A nanobody against a bacterial ATP-binding protein

The surface covered by the nanobody was made of several helices and a neighbouring loop, with acidic side chains lying beside exposed aromatic and aliphatic ones. It belonged to an ATP-binding protein from a Gammaproteobacteria bacterium. All structures and all shifts in binding described here were computed, not measured.

The target sequence was: MPGQQTLTLALRNDLTEISRIADEIEAFGEAHDWEMQWIYNTNLALDELITNSISYGELDDRDDAIRVMLHVDDGTLTVVMEDDGAPFNPFEEAPVPDIDADVDDRNIGGLGVFFVKTIASDYNYQRIDGINRVTLVQESKEQ

The starting nanobody was: EVQLVESGGGLVQAGGSLRLSCVASGISNISDYMAWYRQPPGNERDWVATIGRSRAYYADSVKGRFTVSRDNAKNTLYLQMNSLEPEDTATYYCWDYILQIWGQGTLVTVSS

In silico complex, binder last:
Amino acid sequence: MPGQQTLTLALRNDLTEISRIADEIEAFGEAHDWEMQWIYNTNLALDELITNSISYGELDDRDDAIRVMLHVDDGTLTVVMEDDGAPFNPFEEAPVPDIDADVDDRNIGGLGVFFVKTIASDYNYQRIDGINRVTLVQESKEQ
Amino acid sequence: EVQLVESGGGLVQAGGSLRLSCVASGISNISDYMAWYRQPPGNERDWVATIGRSRAYYADSVKGRFTVSRDNAKNTLYLQMNSLEPEDTATYYCWDYILQIWGQGTLVTVSS
Repeated sequence: MPGQQTLTLALRNDLTEISRIADEIEAFGEAHDWEMQWIYNTNLALDELITNSISYGELDDRDDAIRVMLHVDDGTLTVVMEDDGAPFNPFEEAPVPDIDADVDDRNIGGLGVFFVKTIASDYNYQRIDGINRVTLVQESKEQ
Repeated sequence: EVQLVESGGGLVQAGGSLRLSCVASGISNISDYMAWYRQPPGNERDWVATIGRSRAYYADSVKGRFTVSRDNAKNTLYLQMNSLEPEDTATYYCWDYILQIWGQGTLVTVSS
């Protein structure tokens, strides 16, 4: 189908993989003339989500501890991230920021997933047959 | 109350440099996800750069000339702007993705 693009990545249970896949996603997006916001939103969101998965997911040491698929169809970018670790819904674990309060120390790590909630057109988490699946959707700005 | 305040704008000749600052107050640590935007006179606000925990991304029009950075000890986000062009003339704003707040803006004018 014209306009369809897919990238599939496998990651080890190792935080250094974040930099590697960020480079791969940037190269893929540039080669396909993605909007720059798709590139940076995706990489920064995956940085947050993969960090959480490695930190809390009790993942095995495999070459495919985490799988990421990026798919573009008709002006929509869908990102799916999967692992088979312990159940962990990142969207329910993050506290809601309170911008009206006098807050000197707002938190340590939990708020980063709120970046994901801010940039995605849609997001969800499912636990399916022992697999954690996070799906993010971004729509084209030109729509 | 959390506030973002930009400074460092001004008038500069083409080819010159400026460093903008965005100071966050009312919070112990500046957010991990921040951005710079700019609004040219009479136009919409355009994305300039975004910085996360370890990586930064830039609009094509500024890549190689602008550098975003963060000093956590000072709760400050910076934008180093080199090789300025008249097309860089705009009011520059910082944005906090977590708190969803804008700064007040600082005007940069680049003259021929």

Residues were numbered sequentially along each chain, not by an antibody convention. The binder's CDR2 loop lay over the target helices bearing Asp23 and Tyr40, CDR3 over the region around target Phe115, and CDR1 reached both Glu48 and Asp104 of the target. Each mutant was made from the best design so far, called the parent, and compared with it.

The first mutant changed Gly26 to Leu and Tyr33 to Val in CDR1. The glycine had grazed target Val103, while the tyrosine had rested against target Leu44, Gly112 and Phe115 and hydrogen-bonded to Glu48. The pair came out level in the prediction and was not kept. Leu26 brushed target Ala101, and Val33 retained only Phe115. Binder Arg53 gained contact with target Asp47, which may have helped offset the losses.

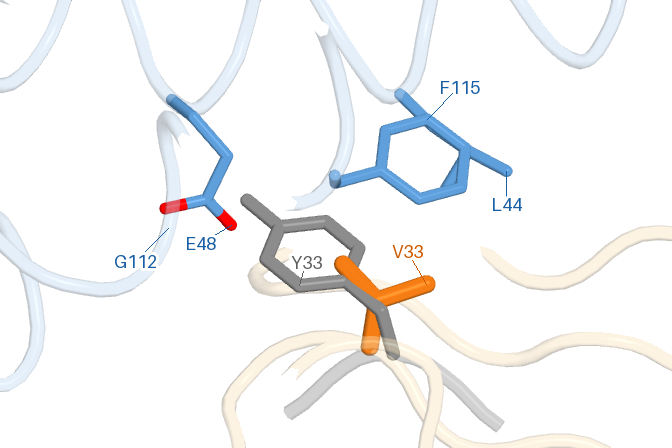
Tyr33 to Val, with the old side chain in gray, the new one in orange, and target Leu44, Glu48, Gly112 and Phe115 in blue. Here and below, any dashes link polar atoms that lie close in one sampled model; a bond that most other predictions lack is treated as absent in the text.

The second mutant combined Tyr58 to Asn in CDR2 with Ile98 to Thr in CDR3. Tyr58 had scarcely reached target Met36, whereas Ile98 had lain against target Leu111, Phe114 and Phe115. Predicted binding was about the same, and the parent stayed. Asn58 made no lasting contact. Thr98 lost Phe115 but kept the other two and hydrogen-bonded to the Leu111 backbone, perhaps an even trade of nonpolar surface for a polar bond.

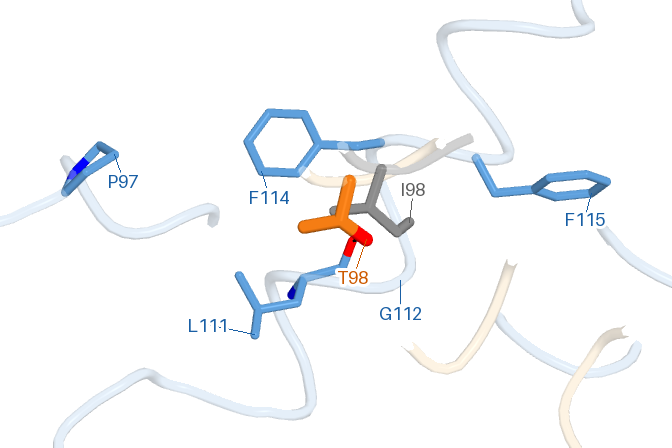
Ile98 to Thr beside target Leu111, Phe114 and Phe115.

Next, Ser28 of CDR1, which touched target Asp104, was changed to Thr. The mutant tied with the parent by the score and was set aside. Thr28 only skimmed target Asp105, suggesting that the serine's contact with this loop counted for little.

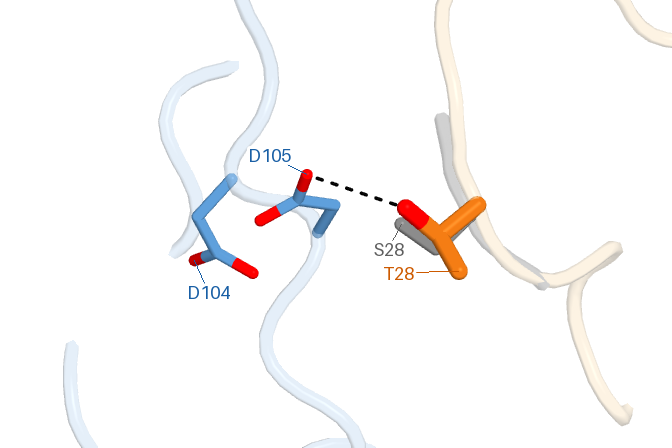
Ser28 to Thr near target Asp104 and Asp105.

Leu99 to Thr altered a CDR3 residue that leaned on the target's Ile99. This mutant was predicted to bind worse. Thr99 still met that isoleucine, but a smaller, more polar side chain probably covered it less well. Binder Tyr97 also lost its hold on target Thr118 and Ile119, although the first two mutants had shown the same loss without a net penalty.

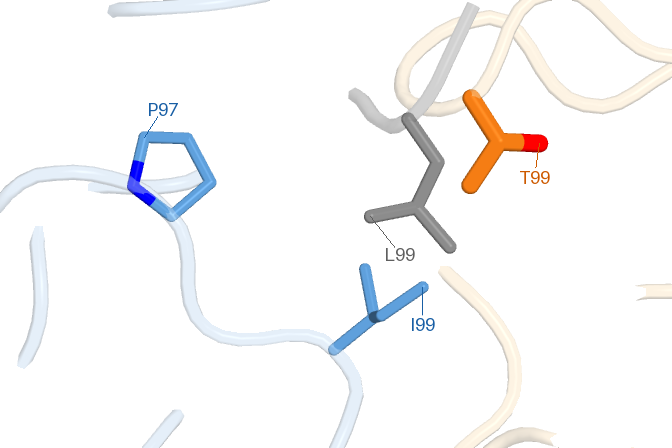
Binder Leu99 to Thr with target Pro97 and Ile99.

In the fifth mutant, Ile27 of CDR1, just within reach of target Val103 and Arg106, became Leu. It came out neither ahead nor behind in the prediction, so the parent was retained. Leu27 settled against target Ile108, a nonpolar contact that apparently added little.

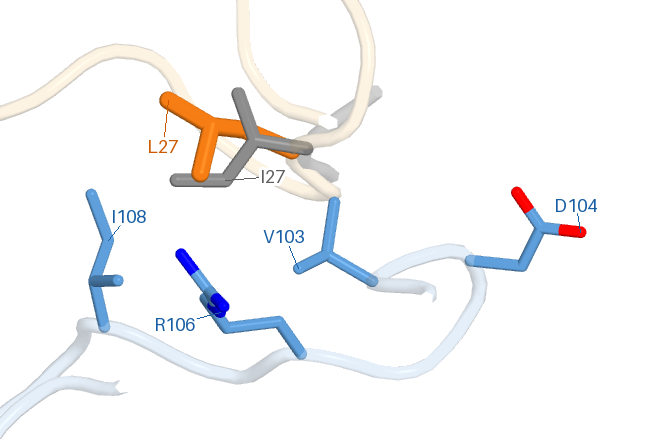
Ile27 to Leu among target Val103, Arg106 and Ile108.

Two CDR2 changes followed, Ser54 to His and Tyr57 to Trp. The serine had made marginal contact with target Asp47, and the tyrosine had fitted against target Ile39, Tyr40, Asn43 and Leu44, with a hydrogen bond to Asn43. The mutant was far inferior by the score. His54 reached target Ile18 and bonded to Asp47, but Trp57 lost Ile39 and the hydrogen bond to Asn43, and the nanobody shifted on the target. The bulkier ring, lacking a hydroxyl, may have fitted poorly, though neither change was tested alone.

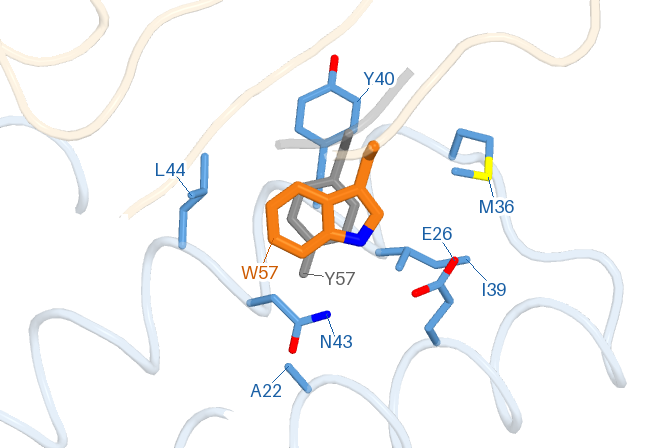
Tyr57 to Trp against target Ile39, Tyr40, Asn43 and Leu44.

The seventh mutant paired Ser28 to Arg with Tyr33 to Ile, replacing the serine beside target Asp104 and the ring that spanned target Leu44, Glu48, Gly112 and Phe115. It came out behind in the prediction. Arg28 still touched Asp104, and Ile33 lay against Phe115 and Glu48 with no hydrogen bond. A nonpolar group against a carboxylate may have been costly, but the similar valine had been tolerated in the first mutant, so the arginine could also have been responsible.

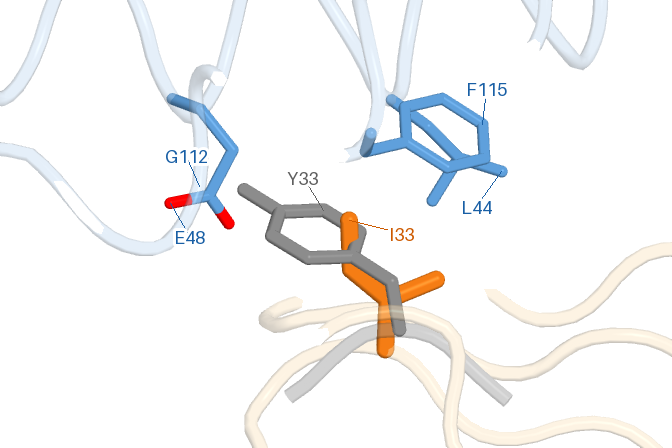
Tyr33 to Ile with target Leu44, Glu48, Gly112 and Phe115.

Arg53 of CDR2, which formed a salt bridge with target Glu48, was then changed to Tyr. Predicted binding was far worse. The mutant could not be placed reliably on the target, so its contacts were unknown. Removing a positive charge from beside the acidic pair of target Asp47 and Glu48 was the likely cause.

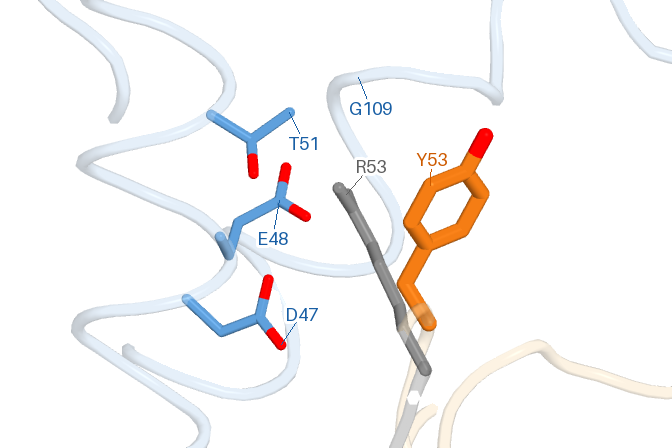
Arg53 to Tyr near target Asp47, Glu48 and Thr51.

The ninth mutant carried Gly26 to Leu alone, at the binder position that grazed target Val103. The prediction hardly moved, and the parent remained. Leu26 found no stable partner on the target. This suggested that the first mutant's tie had not concealed a gain from leucine cancelling a loss from valine.

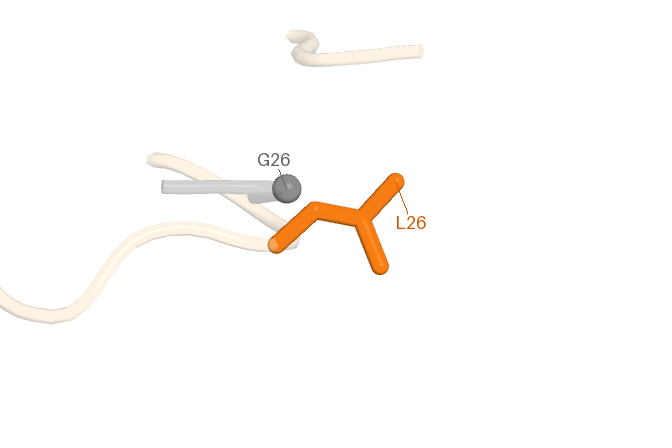
Gly26 to Leu, with no target residue near enough to be drawn.

Tyr97 to Asp replaced a CDR3 residue whose ring sat against target Phe115 and Ile119 and whose backbone hydrogen-bonded to Thr118. The mutant fell far behind in the prediction, and no dependable arrangement of the complex emerged. Aspartate presumably left the nonpolar patch uncovered while bringing negative charge toward an already acidic surface.

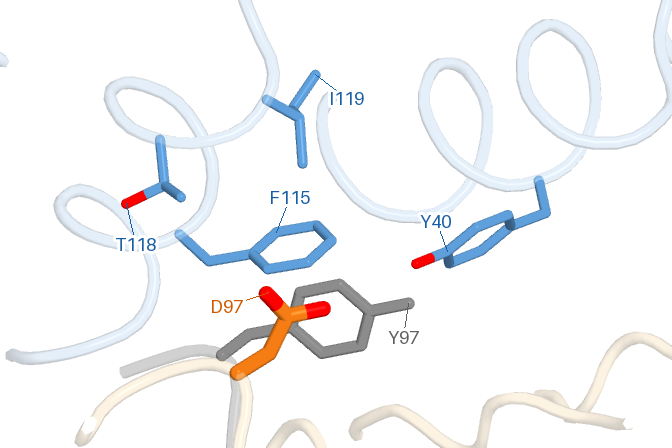
Tyr97 to Asp with target Tyr40, Phe115, Thr118 and Ile119.

The eleventh mutant changed Gly26 to Tyr and Tyr33 to Lys, replacing the glycine near target Val103 and the ring that met target Leu44, Glu48, Gly112 and Phe115. It was predicted to bind better and became the parent. Tyr26 still only grazed Val103, whereas Lys33 lay along Leu44 and formed salt bridges with target Asp47 and Glu48. Binder Arg53 gave up its own bridge to Glu48, and binder Val2 gained contact with Val103. Lysine, with a nonpolar stem and a charged tip, seemed well matched to a leucine beside two acids and was the likelier source of the gain, although no mutant separated the two changes.

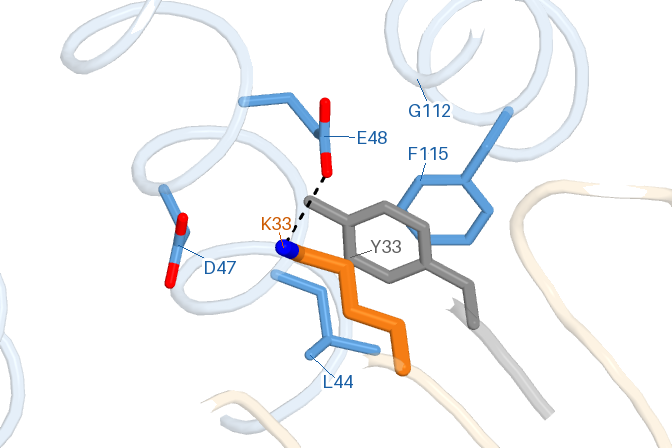
Tyr33 to Lys with target Leu44, Asp47, Glu48 and Phe115.

On this parent, Arg55 of CDR2 was changed to Lys. The arginine had hydrogen-bonded to target Ser19, rested on Ala22 and Asp23, and formed salt bridges with target Asp23 and Glu26. The mutant was superior by the score and was carried forward as the parent. Lys55 preserved both bridges and the Ala22 contact, while binder Ser54 took up a bond to Ser19 and binder Arg53 reached target Ile18. The slimmer cation may have let its neighbours settle closer without sacrificing charge pairing.

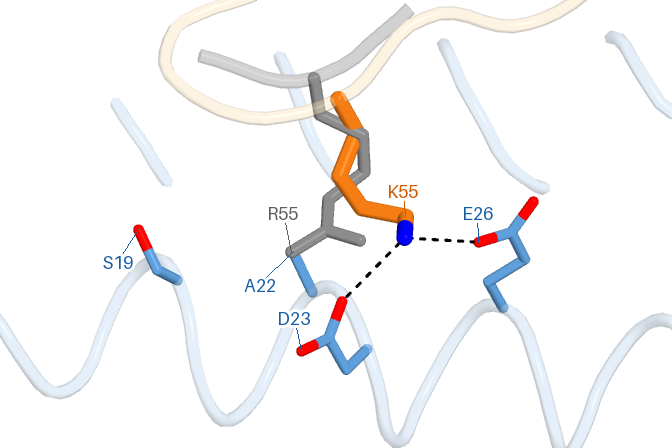
Arg55 to Lys facing target Ser19, Ala22, Asp23 and Glu26.

The thirteenth mutant joined Ile98 to Gln with Gln100 to His in CDR3. In the current parent, the isoleucine contacted target Leu111 and Gly112, and the glutamine contacted target Phe114. This pair was predicted to bind far worse, and its position on the target was too uncertain to assign contacts. Loss of nonpolar packing at position 98 was plausible, but the polar threonine had been tolerated there earlier, so glutamine's greater length or the histidine may have mattered more.

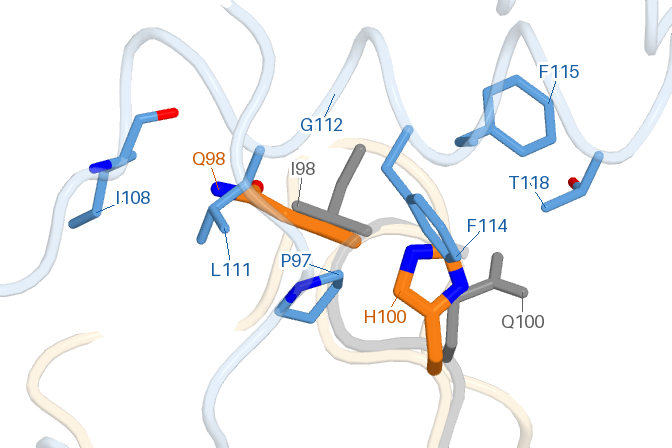
Ile98 to Gln and Gln100 to His, laid onto the parent's pose, with target Leu111, Gly112 and Phe114.

Tyr26 to Met was then combined with Tyr97 to Ile. Binder Tyr26 had lightly touched target Asp102, and Tyr97 now lay against target Leu44 and Phe115. By the score, the mutant was inferior. Met26 remained just as peripheral, while Ile97 kept Phe115 but lost Leu44. The shorter side chain probably could not span both residues, though a contribution from position 26 was not excluded.

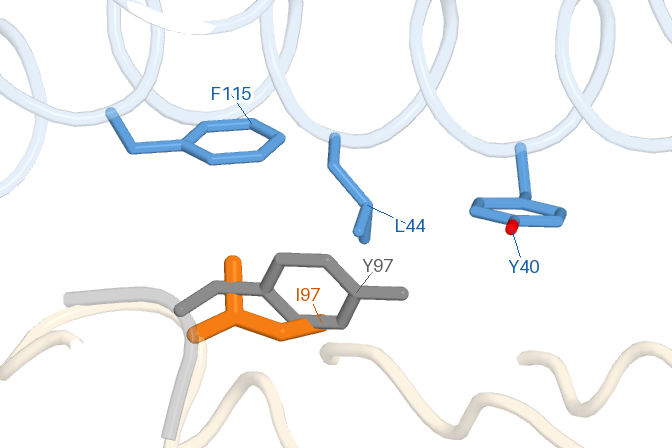
Tyr97 to Ile beside target Tyr40, Leu44 and Phe115.

Another CDR3 mutant carried Leu99 to Ser and Gln100 to Arg. The leucine had made glancing contacts with target Pro97, Ile99 and Leu111, and the glutamine had rested on target Phe114. The prediction put it far behind the parent. No trustworthy bound structure was available to explain why. Serine may have repeated the cost of a small polar residue seen with threonine at position 99, but the arginine could have contributed as well.

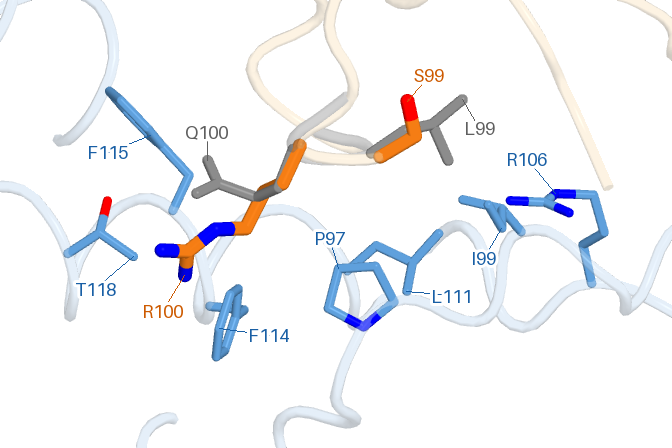
Leu99 to Ser and Gln100 to Arg, laid onto the parent's pose, with target Pro97, Ile99, Leu111 and Phe114.

The best design was therefore the twelfth mutant, which carried Gly26 to Tyr, Tyr33 to Lys and Arg55 to Lys. It was predicted to bind far better than the starting nanobody, and its interface was modelled with confidence.

Its sequence was: EVQLVESGGGLVQAGGSLRLSCVASYISNISDKMAWYRQPPGNERDWVATIGRSKAYYADSVKGRFTVSRDNAKNTLYLQMNSLEPEDTATYYCWDYILQIWGQGTLVTVSS

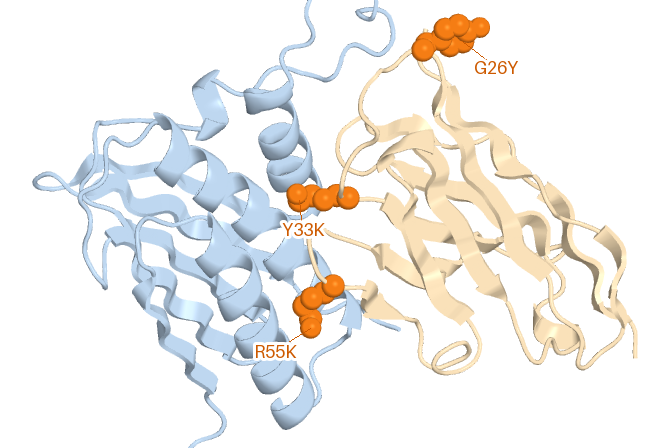
The final complex, with the target in pale blue, the binder in pale orange and the side chains that differ from the start as orange spheres.

The predictions favored a binder that met the target's acidic helices with positive charge: Lys33 against target Asp47 and Glu48, Arg53 against Asp47, and lysine in preference to arginine at position 55 against target Asp23 and Glu26. They also favored keeping the nonpolar surface covered. Binder Trp47 and Tyr57 lay over target Met36 and Tyr40, with Tyr57 hydrogen-bonded to target Asn43. The ring of binder Tyr97 spanned target Leu44 and Phe115, and binder Ile98 and Gln100 met target Leu111 and Phe114, respectively.

Single changes at binder positions 26 to 28 made little predicted difference. The predictions disfavored tyrosine in place of the charge at 53, an acid at 97 and a small polar residue at 99. With less certainty, because these changes came in pairs, they also argued against tryptophan at 57, isoleucine at 33 or 97, glutamine at 98 and histidine or arginine at 100.